The target was an NTP pyrophosphohydrolase MazG putative catalytic core domain-containing protein from the Terrabacteria group.

Target sequence: MHISDYQKAILQNKIDHQFNTTNIEKEFLALYGEVAEAFDAYRKMEPVGQELADVAIYLFGLAELLDVDLEKEIQEKMKINATRRYIASGNGYAKRIDDSQKKESNHAQHPHDTMDKGTF

Starting nanobody, numbered sequentially along its chain: QVQLQESGGGLVQPGGSLRLSCIASGRTDGIYSMGWFRQVPGKERTFVSGISWNRGNEYYVNSVKGRFTISRDRAKNTVYLQMNSLKPEDTAVYYCAARAYGEPDPYWGQGTQVTVSS

Computed backbone of the complex, before any changes:
Amino acid sequence: MHISDYQKAILQNKIDHQFNTTNIEKEFLALYGEVAEAFDAYRKMEPVGQELADVAIYLFGLAELLDVDLEKEIQEKMKINATRRYIASGNGYAKRIDDSQKKESNHAQHPHDTMDKGTF
Amino acid sequence: QVQLQESGGGLVQPGGSLRLSCIASGRTDGIYSMGWFRQVPGKERTFVSGISWNRGNEYYVNSVKGRFTISRDRAKNTVYLQMNSLKPEDTAVYYCAARAYGEPDPYWGQGTQVTVSS
């Protein structure tokens, strides 16, 4: 089952149970809440698997609501991250080099995160 | 900044069909979904069907699955609802809705009446 299949099933389930799908800001707030619950479980040495599943469910539902193909976006982001270059700084930290030429080329379709491009 | 205009409502006998249309105008380049809601007097507006604008994924409330089909024409900024096997309980005002990037609430049309009676 691909991420896109989960996205569709999650949104259809919200519709079947008449959950609110009309207010995107409330969906973001729900996602923040699930992350907090997962952190709380971790801090209390309780199993986190179901809480992390809740985080993923809200994230996937939100992606579907916003017309985002999350699997595609993850794949592209992982490719970008794998090609980053680093140099050592004079203070002992590795410093990321931002290749603006490569960045422009790699990000031609990327900025769904900014929502400037009408990803719908 | 988005204006929605529904059309295609009317009076039809049980078992009949209607096709609703909704055209979006104004600043439509940020639209990421469109859909249909309906409202019966004295009750709140309820979801009927929706479609993701670019990916074309279709969603239906259980009571209309297999009878209603949503589609869109992106070039015309238009969403359609083909309503088949209509029942008296489908009688309502049908509202077009559109969601656009940066807007927390949907845009709404003025509604079109669908009446199913013998």
């Amino acid at each position: 089952m691909h991420i896109s299949d989960y996205q569709k099933a999650i949104l259809q389930n919200k519709i079947d149970h008449q959950f609110n799908t009309t207010n995107i800001e409330k969906e973001f707030l729900a996602l923040y809440g699930e992350v907090a619950e997962a952190f709380d479980a971790y801090r209390k040495m309780e199993p986190v698997g179901q809480e992390l599943a809740d985080v993923a469910i809200y994230l996937f539902g939100l992606a579907e609501l916003l017309d985002v193909d999350l699997e595609k976006e993850i794949q592209e982001k992982m490719k970008i991250n794998a090609t980053r270059r680093y140099i050592a700084s004079g203070n002992g930290y590795a410093k990321r080099i931002d290749d603006s030429q490569k960045k422009e080329s790699n990000h031609a379709q990327h900025p769904h995160d900014t929502m400037d491009k009408g990803t719908f | 900044q988005v204006q929605l205009q529904e059309s295609g409502g009317g009076l039809v006998q049980p078992g009949g069909s209607l096709r609703l249309s909704c055209i979006a105008s104004g600043r439509t380049d940020g639209i990421y979904s469109m859909g249909w809601f309906r409202q019966v007097p004295g009750k709140e507006r309820t979801f009927v069907s929706g479609i993701s604008w670019n990916r074309g994924n279709e969603y239906y409330v259980n009571s209309v699955k297999g009878r209603f089909t949503i589609s869109r024409d992106r070039a015309k900024n238009t969403v359609y609802l083909q309503m088949n096997s209509l029942k008296p309980e489908d009688t309502a005002v049908y509202y077009c809705a559109a969601r656009a990037y940066g807007e927390p609430d949907p845009y709404w049309g003025q509604g079109t009446q669908v009446t199913v009676s013998s």

All structures and binding outcomes here were computed, and none was measured in an experiment.

The first mutant combined Ile31Pro, Tyr59Phe and Arg99Asn in the binder. Ile31, in CDR1, had no steady contact, and Arg99, in CDR3, rested on the target's Thr22. Tyr59, in CDR2, lay against the target's Lys8, Leu11, Gln12, Ile15 and Glu64, and hydrogen-bonded to Glu64. The predicted verdict was neutral. Pro31 and Asn99 made no lasting contact, while Phe59 kept the packing without the hydrogen bond, suggesting that the ring mattered more than its hydroxyl.

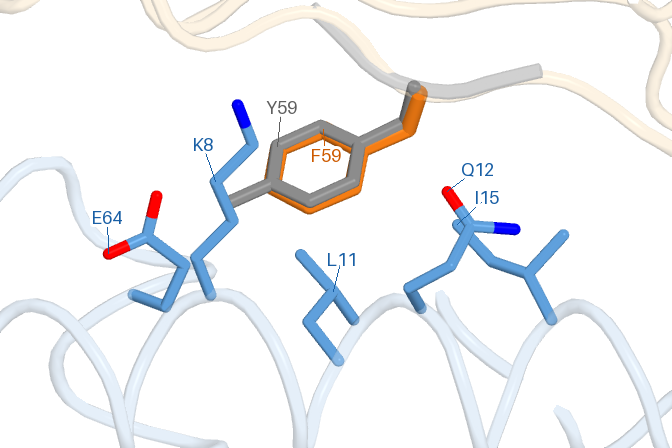
Tyr59Phe beside Lys8, Leu11, Gln12, Ile15 and Glu64, with the old side chain gray, the new one orange and the target's residues blue. The close-ups each come from a single predicted structure, whose polar contacts are dashed; the text goes by what most predictions agree on, which may be fewer bonds.

Tyr59Ser, again on the starting design, replaced that same ring with a small polar side chain. This mutant's predicted affinity sank far below the start's. The model could no longer place the binder reliably, probably because serine was too short to cover the target's Leu11 and Ile15.

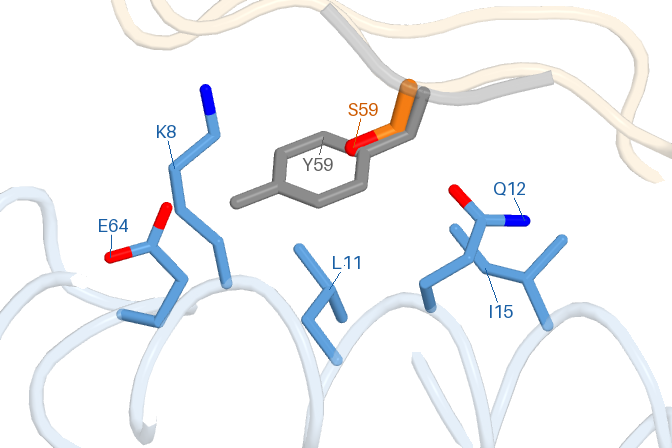
Tyr59Ser with the target's Lys8, Leu11, Gln12, Ile15 and Glu64.

Ser33Arg lengthened a CDR1 residue that only grazed Phe120, at the target's C-terminus. After this change, the binder was predicted to hold on about as tightly as before. Arg33 lay against Phe120, while the binder's Asn57 lost touch with the target's Lys8, so the two effects may have cancelled.

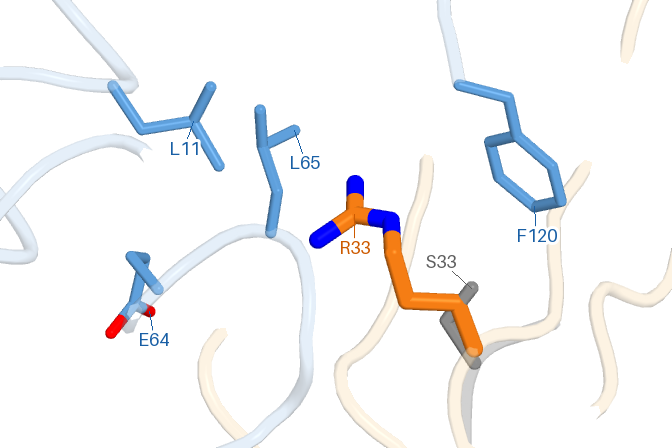
Ser33Arg near the target's Leu11, Glu64, Leu65 and Phe120, with the old binder laid onto the new pose.

Tyr101Ser removed a CDR3 ring that had no steady partner on the target. The model suggested it would leave the binder about equally potent. Serine found no partner either, so there seemed to have been little to lose.

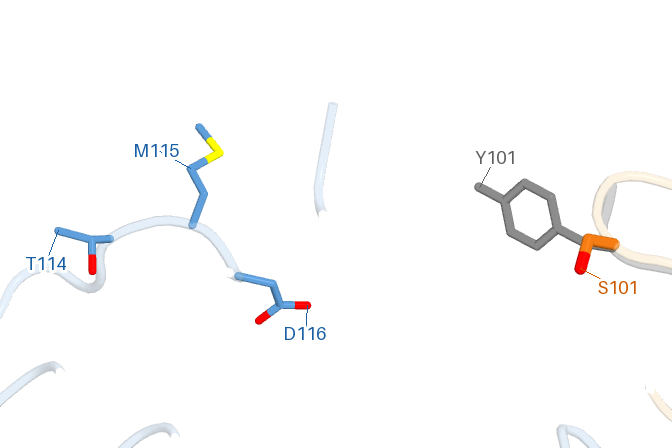
Tyr101Ser with the target's Thr114, Met115 and Asp116.

Tyr101Trp put a larger ring at the same unengaged position. The computed result was a draw. Trp101 reached the target's Leu66, but the binder's Arg99 let go of Thr22, perhaps just trading one contact for another.

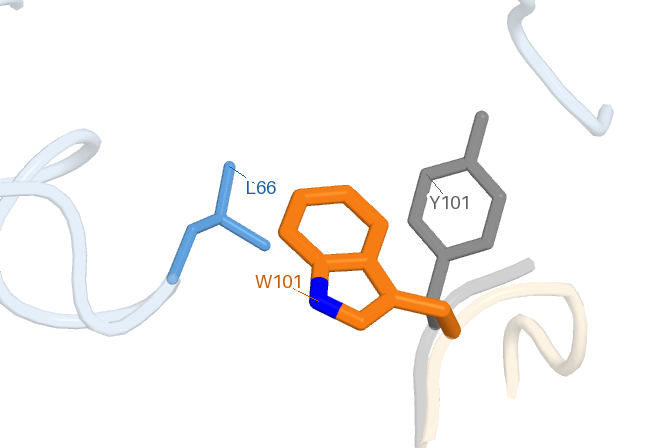
Tyr101Trp and the target's Leu66, with the old binder laid onto the new pose.

Next came Ile31Leu, Asn57Gln and Tyr59Ser together. Ile31 was free of the target, while Asn57, in CDR2, touched Lys8 and, like Tyr59, hydrogen-bonded to Glu64. Predicted affinity fell below that of the starting design, still the best so far. No dependable pose emerged. Losing the Tyr59 ring was the likely cause, since Tyr59Ser had been harmful alone.

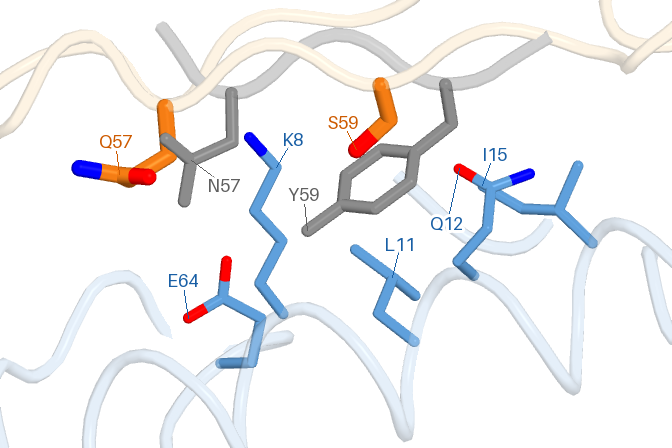
Tyr59Ser and Asn57Gln with the target's Lys8, Leu11, Gln12, Ile15 and Glu64.

Another mutant carried Gly30Ala, Asn54Gly, Pro104His and Asp105Leu. Of the old residues, only Asn54 in CDR2 engaged the target, hydrogen-bonding to Asp67 through both backbone and side chain. The modelled grip stayed about the same. The binder shifted, Gly54 kept the backbone bond, and Ala30 stayed clear. In CDR3, His104 formed a backbone-to-backbone hydrogen bond with the target's Ile24 and leaned on Glu25, while Leu105 met Asn23. These additions may have been offset by the lost Asn54 side chain and by the binder's Arg55 no longer packing against Val68.

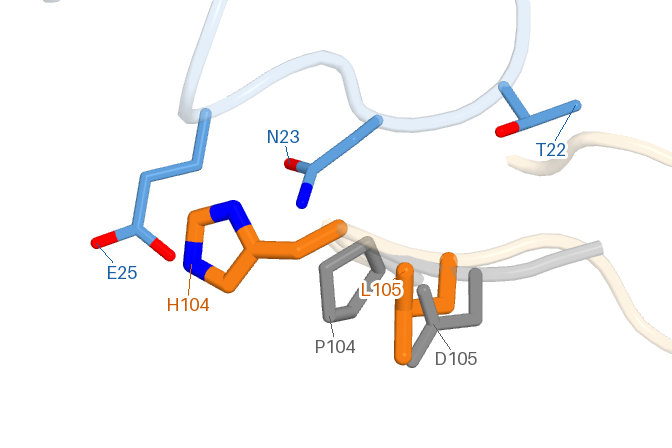
Pro104His and Asp105Leu with the target's Thr22, Asn23 and Glu25.

Tyr32Phe, Ser52Gly, Arg99Phe and Asp105Leu were then tried as a set. Tyr32, in CDR1, sat on the target's Leu65 and Leu66, Ser52 brushed Asp67, Arg99 touched Thr22, and Asp105 had no steady contact. Together they were predicted to make the binder more potent, and this became the best design so far.

The new residues kept their predecessors' partners, and Leu105 added Asn23. As the pose shifted, the binder's Trp53 gained a backbone hydrogen bond to Asp67, while Asn54 lost its side-chain bond there and Asn57 left Lys8. Phenylalanine plausibly suited the greasy leucine pair, but no single change could be credited.

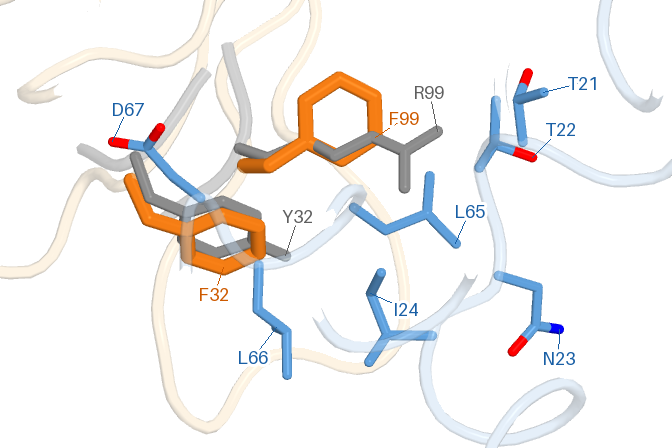
Tyr32Phe and Arg99Phe with the target's Thr21 to Ile24 and Leu65 to Asp67.

On that new background came Ser33Ala, Glu58Thr and Glu103Arg. Ser33 now skimmed the target's Leu65, and neither glutamate had a regular partner. The predicted verdict was neither gain nor loss. Ala33 still skimmed Leu65, and Thr58 and Arg103 stayed unengaged. The binder's Tyr101 lost a hydrogen bond it had been making to the Leu66 backbone, apparently at little cost.

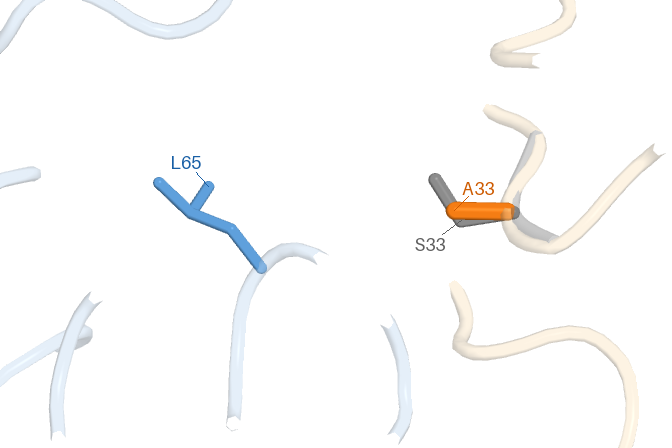
Ser33Ala beside the target's Leu65.

Tyr59Asp put an acid in place of the ring that covered the target's Leu11 and Ile15 and bonded to Glu64. Its computed affinity dropped far below that of the best design so far, and the binder had no convincing placement. Aspartate presumably gave up the hydrophobic packing while bringing a negative charge close to Glu64.

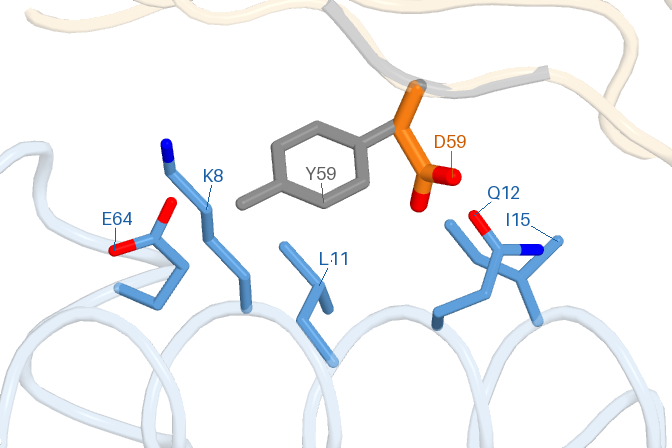
Tyr59Asp, laid onto the earlier design's pose, with the target's Lys8, Leu11, Gln12, Ile15 and Glu64.

Phe32Leu altered the residue spanning the target's Leu65 and Leu66. Afterwards the binder was expected to hold on more loosely. Leu32 reached only Leu66, and the binder's Trp53 and Tyr101 lost their hydrogen bonds to Asp67 and Leu66, although Asn57 picked up Lys8 and Phe99 picked up Ile24. Being hydrophobic was apparently not enough here without the breadth of a ring.

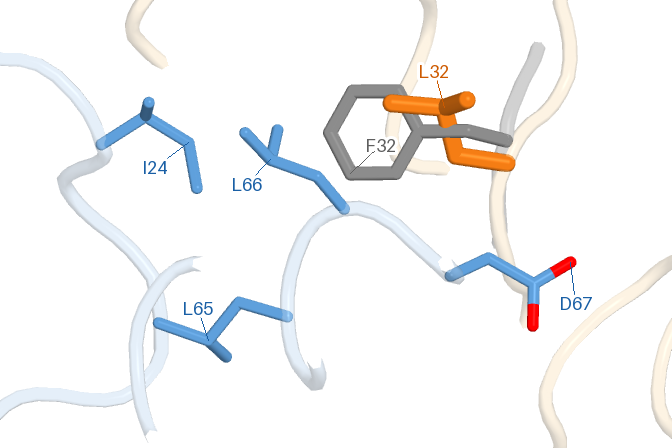
Phe32Leu with the target's Ile24, Leu65, Leu66 and Asp67.

The following mutant joined Ser33Ala, Glu58Ile and Glu103Arg, again replacing a serine at the edge of the target's Leu65 and two unengaged glutamates. These were predicted to raise potency, and all three were carried forward. Ala33 and Ile58 made no steady contact, Arg103 grazed the target's Ile24, and Tyr101 lost its bond to Leu66. Only isoleucine in place of threonine at position 58 separated this from the earlier neutral mutant, and the contacts did not explain why that helped.

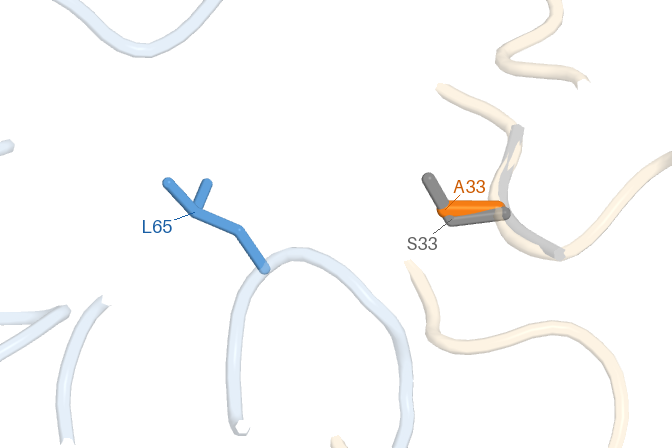
Ser33Ala and the target's Leu65.

Tyr59Val, Pro104Ile and Leu105Phe came next. Tyr59 occupied its usual patch, Pro104 touched the target's Glu25 and shared a backbone hydrogen bond with Ile24, and Leu105 rested on Asn23. The computed result was a large loss against the best design so far. Ile104 and Phe105 kept those contacts, but Val59 only brushed Leu11, Gln12 and Ile15. New contacts from the binder's Val61 to Ile15 and Asn62 to Asp16 did not compensate. The missing ring was a likely contributor, though the CDR3 changes could also have hurt.

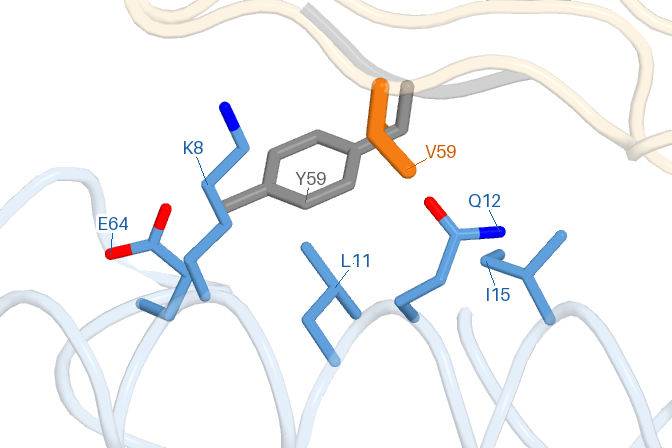
Tyr59Val with the target's Lys8, Leu11, Gln12, Ile15 and Glu64.

Phe99Gly removed the CDR3 side chain lying on the target's Thr22. This mutant's predicted affinity rose, making it the best design so far. Gly99 had no steady contact, so direct interactions did not account for the gain. Less bulk or a more flexible backbone may have let CDR3 settle better.

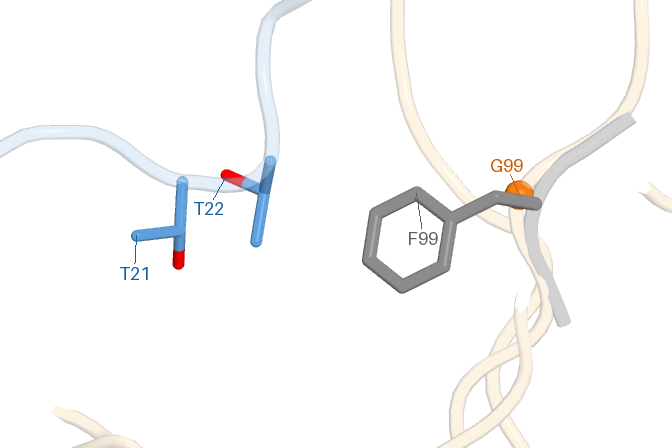
Phe99Gly with the target's Thr21 and Thr22.

Phe32Glu, Ala33Trp, Tyr59Lys and Pro106Ile were then made together. Phe32 now covered the target's Ile24 as well as Leu65 and Leu66, Ala33 just reached Leu65, Tyr59 held its patch, and Pro106 touched Thr22. The binder was predicted to hold on far more loosely, and no trustworthy pose remained. Replacing both rings with charged side chains probably spoiled the hydrophobic packing, though the individual effects could not be separated.

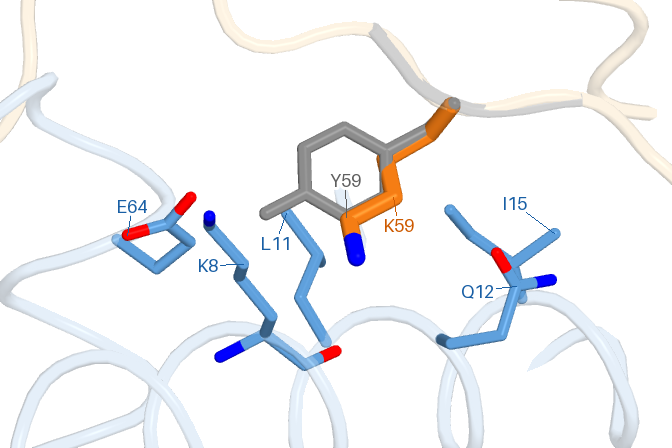
Tyr59Lys, laid onto the earlier design's pose, with the target's Lys8, Leu11, Gln12, Ile15 and Glu64.

Another set comprised Asn54Thr, Arg55His, Tyr59Phe and Arg103Ser. Asn54 bonded to the target's Asp67 through its backbone, Tyr59 bonded to Glu64, and Arg103 grazed Ile24. Arg55, in CDR2, formed a salt bridge with Glu64, lay along Asp67 to Asp69, and hydrogen-bonded to Asp67 and the Val68 backbone. The model suggested a far less potent binder and could not settle on a pose. Since Tyr59Phe had been tolerated earlier, suspicion fell on the shorter, mostly uncharged His55, although that change was never isolated.

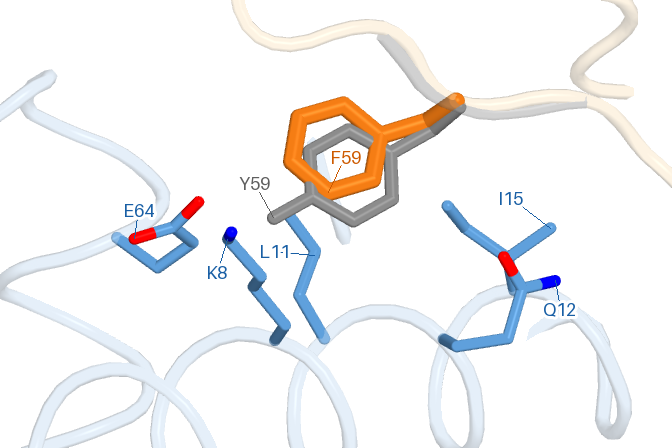
Tyr59Phe, laid onto the earlier design's pose, with the target's Lys8, Leu11, Gln12, Ile15 and Glu64.

Leu105Phe, on its own, enlarged the CDR3 residue resting on the target's Asn23. The predicted verdict was a heavy loss, with no reliable pose. The ring may have been awkward to accommodate, yet Phe105 had reached Asn23 in an earlier, also much weaker, mutant, so a simple clash was not established.

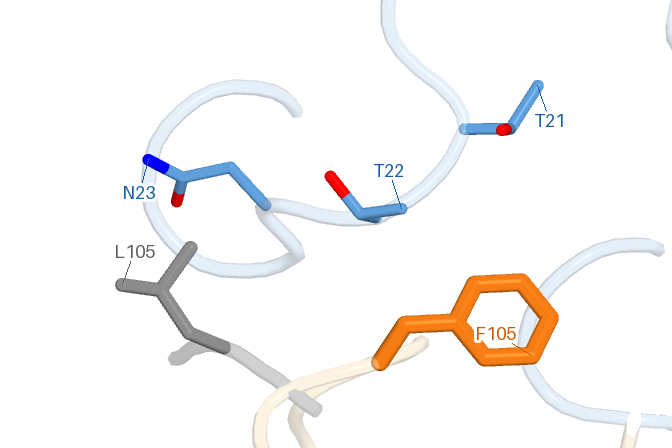
Leu105Phe, laid onto the earlier design's pose, with the target's Thr21, Thr22 and Asn23.

The best design overall was therefore the Phe99Gly mutant, which had a confidently modelled interface and was predicted to bind far better than the start. Relative to the start, it carried Tyr32Phe, Ser33Ala, Ser52Gly, Glu58Ile, Arg99Gly, Glu103Arg and Asp105Leu.

Its sequence was: QVQLQESGGGLVQPGGSLRLSCIASGRTDGIFAMGWFRQVPGKERTFVSGIGWNRGNIYYVNSVKGRFTISRDRAKNTVYLQMNSLKPEDTAVYYCAAGAYGRPLPYWGQGTQVTVSS

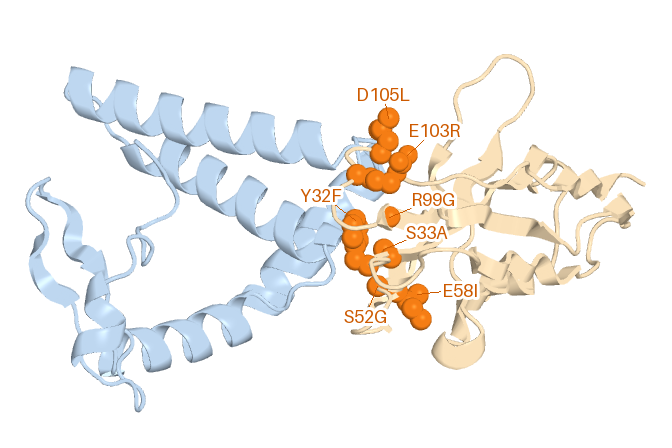
The whole final complex, with the target pale blue, the binder pale orange and the side chains that differ from the start as orange spheres.

For this target, the predictions favored two aromatic anchors on the binder. One was Tyr59, over the target's Leu11 and Ile15 and bonded to Glu64, with the framework's Phe47 also on Ile15. The other was Phe32, over Ile24, Leu65 and Leu66. They also favored keeping the long, positive Arg55 against the acidic stretch from Glu64 to Asp69, where Asn57 and the backbones of Trp53 and Asn54 added hydrogen bonds.

Along the target's Thr22 to Glu25, the preferred arrangement was backbone pairing from the binder's position 104, leucine at 105 and glycine at 99, with Phe37, Pro106 and Trp108 around Thr22. Isoleucine was favored over threonine at 58, for reasons that remained unclear. What the predictions argued against was a small or charged residue at 59, shrinking the ring at 32 to leucine, and enlarging Leu105 to phenylalanine.